# Designing a minibinder for a Solirubrobacterales anti-sigma factor antagonist

The target is an anti-sigma factor antagonist from a Solirubrobacterales bacterium.

Target sequence: MREEAAITVQDNLRVQVQVQDGLILLAVSGELDLASAPMLAEQLQRADEVDADVVLVDLRELDFMDSTGLHLLLKAHKRAQELGRRFVLVKGNKQIERLLSLTGVDEKLVIVDSPEELPSD

Starting binder: HLSKKEAEKEFKKELEKLVKKLKKVKGKDKKKERELKKEISALVKNEARKDPESAYRHSIYLYKNL

Backbone model:
């Protein structure tokens, strides 16, 4: 199977995972908070299982995120750096962007406007 | 007419109370643990609507203590 798509829903968070050609894409929707973060963390560990070169987390449909979600994304970024992988976010709505800006996280992570803008390198 | 600072103090106080309860049941009662996590998430979400900086500052406390 060159592509794998799976959907997991728990605690008001939905994660759709697609795997193709060294890329794992996690499309998240709903609410990423203390209750739901463990489920996304589990899905992010699949990058190790599929030996991904690029981890893409798509925030476009995410309605809410708190500092628990932010810490999860920063930890995933650090893990990707340790393993030589690229970690990229697709930009979320204005509320999500404001949180990233207020915390300075947007200065630490690679953020693109759409998955098609993902640099090849 | 409570001040923004007084409202933030009440949010912090309630958050600390819930986190303390969560720590007492963590690893002992999975159902109660899940319920408290949802309650904390709702509290933080409500604060984020009216004062995003307050919600962020104090939800870091949550992460640090769990």
């Amino acid at each position: 199977m060159r592509e794998e798509a799976a959907i997991t829903v728990q605690d008001n968070l939905r994660v759709q995972v697609q795997v193709q050609d060294g890329l794992i894409l996690l499309a998240v929707s709903g609410e990423l908070d203390l209750a739901s973060a463990p489920m996304l963390a589990e899905q992010l560990q699949r990058a190790d299982e599929v030996d991904a070169d690029v981890v893409l987390v798509d925030l476009r449909e995410l309605d809410f995120m708190d500092s628990t979600g932010l810490h999860l994304l920063l930890k995933a970024h650090k893990r990707a750096q340790e393993l030589g992988r690229r970690f990229v976010l697709v930009k979320g709505n204005k509320q999500i962007e404001r949180l990233l800006s207020l915390t300075g996280v947007d200065e630490k992570l690679v953020i693109v406007d759409s998955p098609e803008e993902l640099p090849s390198d | 007419h409570l001040s923004k600072k007084e409202a933030e103090k009440e949010f912090k106080k309630e958050l600390e109370k819930l986190v303390k309860k969560l720590k007492k049941v963590k690893g002992k009662d999975k159902k109660k643990e899940r319920e408290l996590k949802k309650e904390i998430s709702a509290l933080v979400k409500n604060e984020a609507r009216k004062d995003p900086e307050s919600a962020y500052r104090h939800s870091i406390y949550l992460y640090k203590n769990l």

All structures and binding effects described here are computed predictions, not measurements.

## E to A at position 10, K to R at position 38

Problem: Is this variant a stronger predicted binder than its parent, the starting design?

Solution: Yes, it is predicted to be stronger, and it becomes the parent. Binder position 10, in helix 1, has no steady target contact either way. In helix 2, R38 keeps the salt bridge that K38 makes with target D11. Arginine's broad charged group may pair better with aspartate, but neither mutation is tested alone.

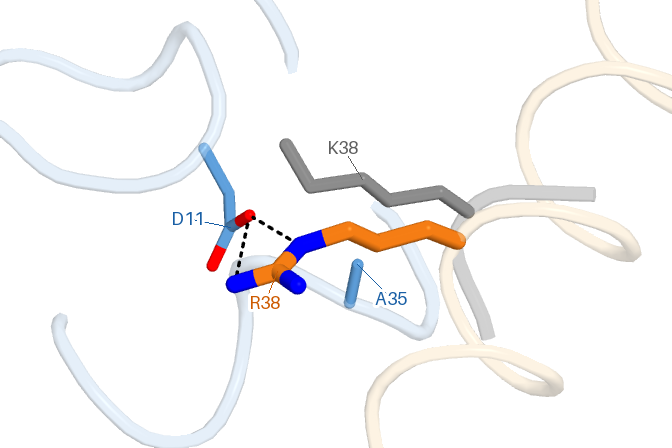
K to R at position 38 near target D11 and A35, with the old side chain gray, the new one orange and target residues blue. The close-ups each come from a single predicted structure, whose polar contacts are dashed; some don't hold up in repeat predictions, and the text doesn't count them.

## K to E at position 37

Problem: Is this variant expected to bind more tightly or more loosely than the parent?

Solution: More loosely, the prediction says. The parent's K37, in helix 2, rests against target L34 and A35, while the variant has no reliable placement. Glutamate is shorter and oppositely charged, and may sit poorly on this nonpolar loop.

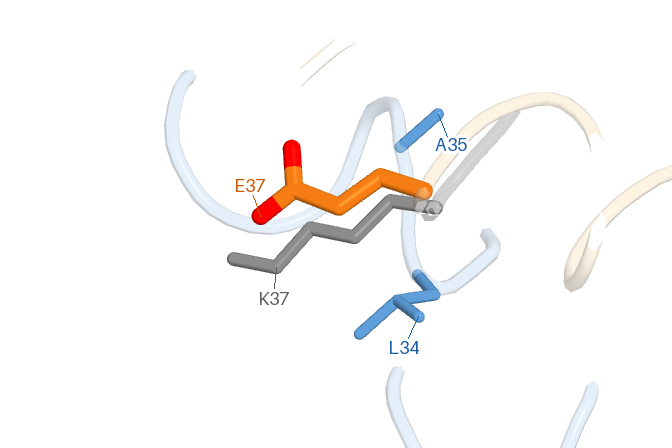
K to E at position 37, beside target L34 and A35.

## L to M at position 22, R to V at position 38

Problem: Does predicted binding survive these mutations intact?

Solution: No, it is predicted to weaken, and the binding arrangement becomes uncertain. The parent's L22, in helix 1, only grazes target L34. Valine cannot reproduce R38's salt bridge with target D11, which seems the likelier cost.

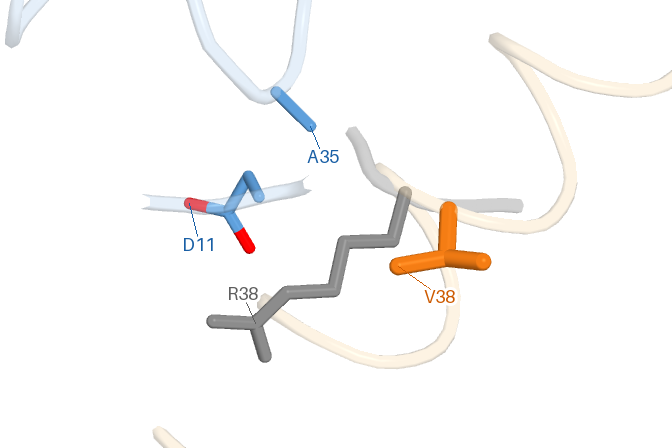
R to V at position 38, with target D11 and A35.

## R to K at position 38, Y to K at position 63

Problem: What do these mutations do to modelled binding?

Solution: They weaken it in the model, leaving no trustworthy pose. The parent's R38 pairs with target D11, and its Y63, in helix 3, packs against and hydrogen-bonds to target H71. Lysine keeps the charge at 38 but replaces a ring with a charge at 63; either change could matter.

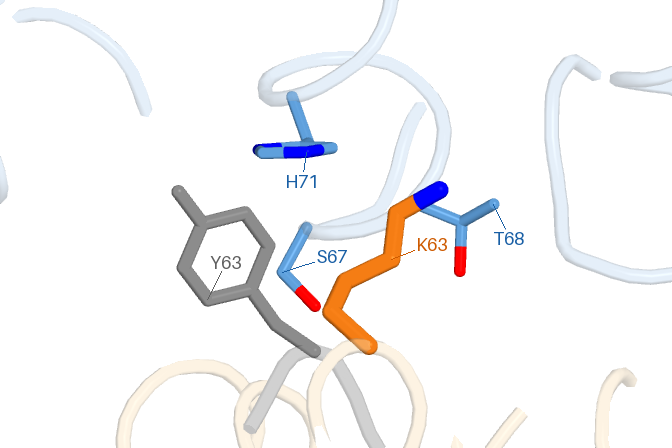
Y to K at position 63, near target S67, T68 and H71.

## E to F at position 53, Y to S at position 56

Problem: What does this pair do to the computed strength of the complex?

Solution: The complex is predicted to weaken, and its geometry is unclear. In the parent's helix 3, E53 forms a salt bridge with target R98, and Y56 lies against target L99 and L102. Phenylalanine lacks the charge, and serine is probably too small to cover those leucines.

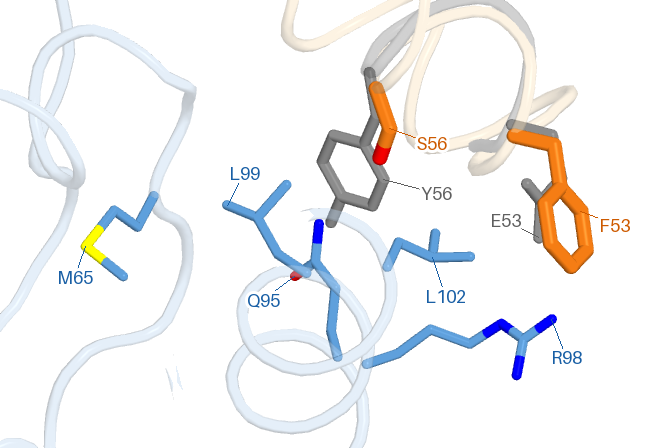
E to F at position 53 and Y to S at position 56, near target R98, L99 and L102.

## K to Y at position 37, S to L at position 59

Problem: Is this variant expected to bind the target worse?

Solution: Yes, far worse by prediction, with no dependable placement. Tyrosine puts a ring where the parent's K37 meets target L34 and A35. In helix 3, leucine removes the hydroxyl of S59, a hydrogen-bond partner of target S67. Both added bulks may be hard to accommodate.

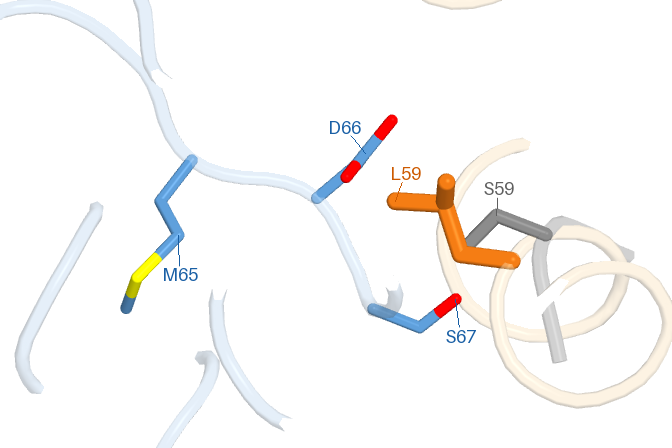
S to L at position 59, laid onto the parent's pose beside target M65, D66 and S67.

## K to F at position 37

Problem: Is this variant a stronger predicted binder than the parent?

Solution: No, it is predicted to be much weaker, and its pose is unresolved. Although target L34 and A35 are nonpolar, they seem to suit lysine's slender, flexible chain better than a rigid ring. Losing the positive charge may also contribute.

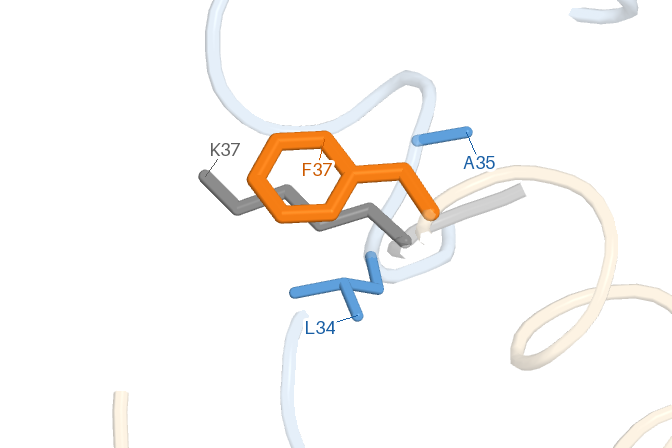
K to F at position 37, next to target L34 and A35.

## Y to L at position 63

Problem: Is this variant expected to bind more tightly or more loosely?

Solution: More tightly, according to the prediction, so it becomes the parent. Binder L63 gives up tyrosine's packing and hydrogen bond with target H71 and only brushes target L34, S67 and T68. These contacts do not explain the gain.

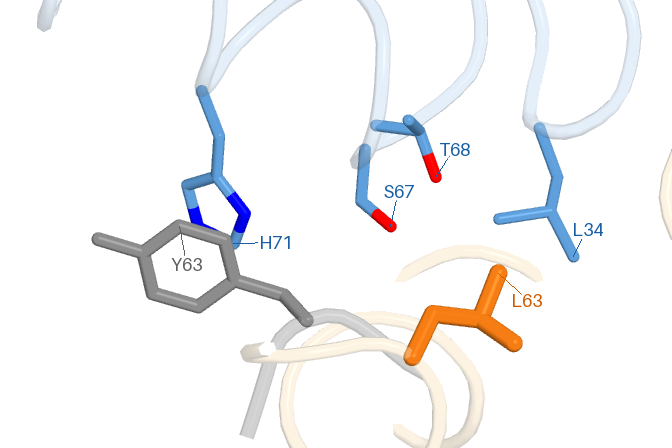
Y to L at position 63, among target L34, S67, T68 and H71.

## Y to K at position 56

Problem: Does predicted binding survive this mutation intact?

Solution: No, it is predicted to weaken sharply. The parent's Y56 packs against target S67, L99 and T103, whereas K56 rests only on target L102. A charged side chain probably covers this largely hydrophobic patch poorly.

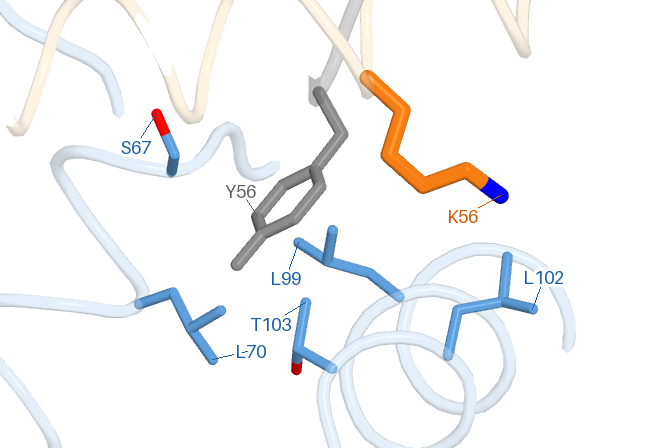
Y to K at position 56, with target S67, L99, L102 and T103.

## I to S at position 40, E to D at position 53

Problem: What do these mutations do to modelled binding?

Solution: They greatly weaken it in the model, and no convincing pose emerges. The parent's I40, in helix 2, packs against target L34, while E53 just reaches target L102. Losing isoleucine's hydrophobic bulk is a plausible cause, though aspartate is also less suited to a helix than glutamate.

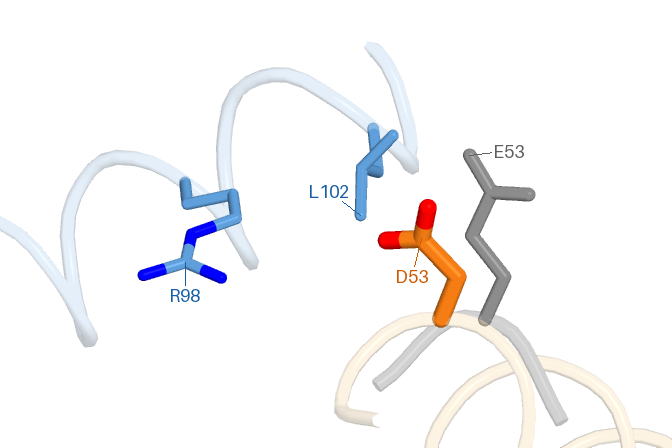
E to D at position 53, near target R98 and L102.

## R to K at position 38, I to L at position 60

Problem: What does this pair do to the computed strength of the complex?

Solution: It is predicted to weaken the complex. Binder R38's salt bridge with target D11 gives way to K38's faint contact with D11 and A35. In helix 3, I60 packs against target S67, but L60 hardly reaches it. Both losses may count.

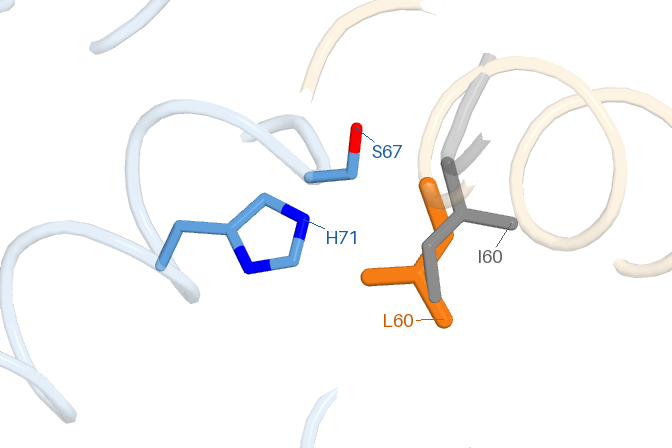
I to L at position 60, beside target S67 and H71.

## Y to L at position 56, I to W at position 60

Problem: Is this variant expected to bind the target worse?

Solution: No, it is predicted to bind far better, and it becomes the parent. Binder L56 keeps target L99 and T103, trading S67 for L102. Where I60 packs only against target S67, W60 also covers L70, H71, L74 and T103 and makes a backbone hydrogen bond with H71. Binder V44 gains contact with target D66. The broad indole ring probably fills a hydrophobic surface, perhaps with room freed by the smaller leucine, but the two contributions cannot be separated.

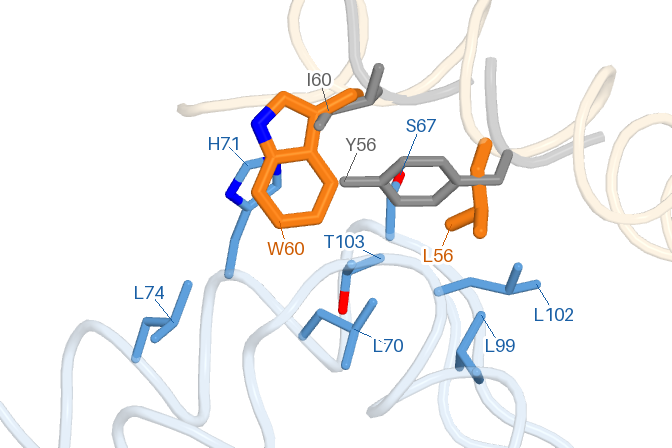
Y to L at position 56 and I to W at position 60, against target L70, H71, L74, L99, L102 and T103.

## K to Y at position 45

Problem: Is this variant a stronger predicted binder than the parent?

Solution: No, it is predicted to be far weaker. The parent's K45, in helix 2, packs against target E31 and F64 and forms a salt bridge with E31. Y45 holds no steady contact, the binder shifts, and its E53 leaves target L102. The charge pair appears to anchor the pose.

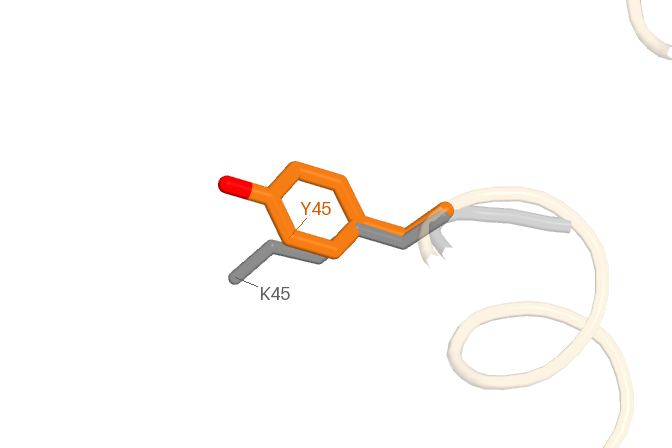
K to Y at position 45, with the parent laid onto the new pose and no target residue close enough to draw.

## A to R at position 48, E to G at position 53

Problem: Is this variant expected to bind more tightly or more loosely?

Solution: Much more loosely, by prediction. In helix 2, R48 keeps alanine's contact with target F64 and adds a hydrogen bond to the target's M65 backbone, but G53 loses target L102. Binder S41 loses its hydrogen bond to target D33, V44 leaves target D66, and L56 leaves target L99. Arginine may crowd the interface, or glycine may loosen helix 3.

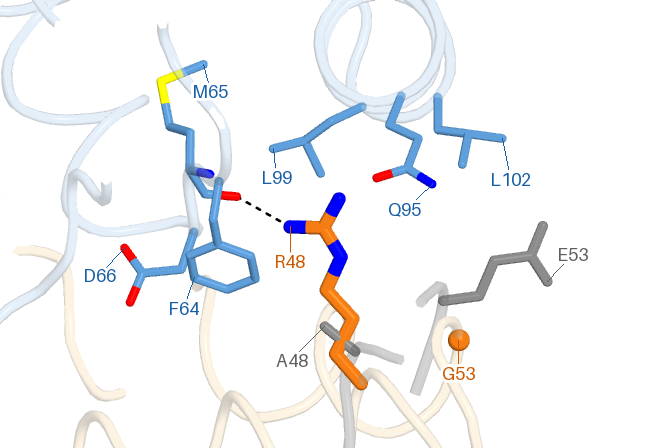
A to R at position 48 and E to G at position 53, near target F64, M65 and L102.

## S to Y at position 41, L to M at position 56

Problem: Does predicted binding survive these mutations intact?

Solution: No, it is predicted to fall steeply, with no credible placement. The parent's S41, in helix 2, hydrogen-bonds to target D33 and the backbone of L34 and A35, a snug spot where tyrosine probably cannot fit. Replacing L56 with methionine, against target L99, L102 and T103, is milder but may contribute.

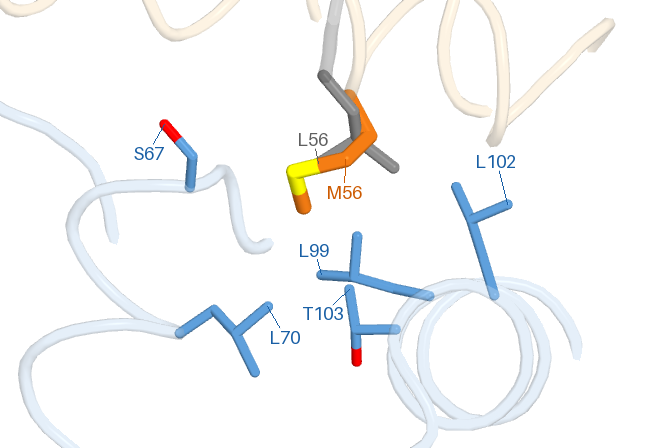
L to M at position 56, with target L99, L102 and T103.

## K to M at position 45, L to Y at position 63

Problem: What do these mutations do to modelled binding?

Solution: They weaken it greatly in the model and leave the pose in doubt. Methionine resembles K45 in shape but cannot form its salt bridge with target E31. Tyrosine returns where L63 lightly touches target S67 and T68, undoing an earlier gain. Both probably hurt.

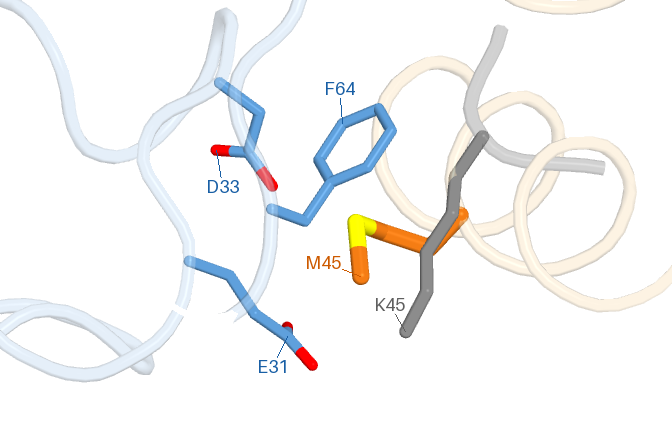
K to M at position 45, near target E31, D33 and F64.

## R to N at position 38, L to Y at position 56

Problem: What does this pair do to the computed strength of the complex?

Solution: It is predicted to weaken the complex substantially. Neutral N38 only skims target D11 and A35, losing the salt bridge. Binder Y56 keeps target L99 and T103 but swaps L102 for S67, and binder V44 leaves target D66. Besides the lost charge, tyrosine may compete with W60 for space.

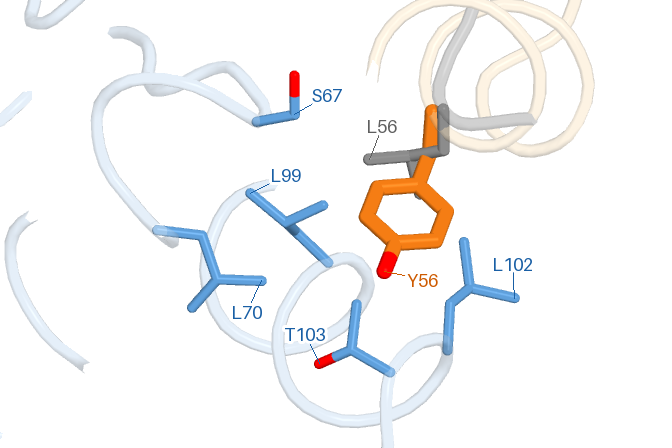
L to Y at position 56, among target S67, L99, L102 and T103.

## The final design

The best design is the variant that introduces L56 and W60, and it also carries A10, R38 and L63. It has a confidently modelled interface and is predicted to bind far better than the start.

Final binder: HLSKKEAEKAFKKELEKLVKKLKKVKGKDKKKERELKREISALVKNEARKDPESALRHSWYLLKNL

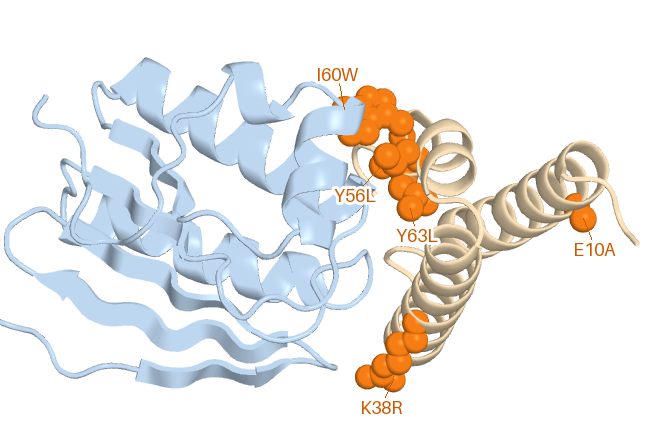
The final complex, with the target pale blue, the binder pale orange and side chains that differ from the start as orange spheres.

## What this target wants

On binder helix 2, the predictions favor R38 facing target D11 and K45 facing target E31. They also favor keeping flexible K37 and hydrophobic I40 against target L34, small polar S41 at target D33, and small A48 against target F64.

On helix 3, they favor L56 and W60 together over the hydrophobic surface around target L70, L74, L99 and L102. Leucine is preferred at 63, with S59 retained to hydrogen-bond to target S67 and E53 beside target L102.

The clearest mutations to avoid, each predicted to hurt on its own, are glutamate or phenylalanine at 37, tyrosine at 45 and lysine at 56. Added bulk at 41, 48 or 59, serine at 40, and replacing R38 or E53 also look unfavorable, though that evidence comes only from paired mutations.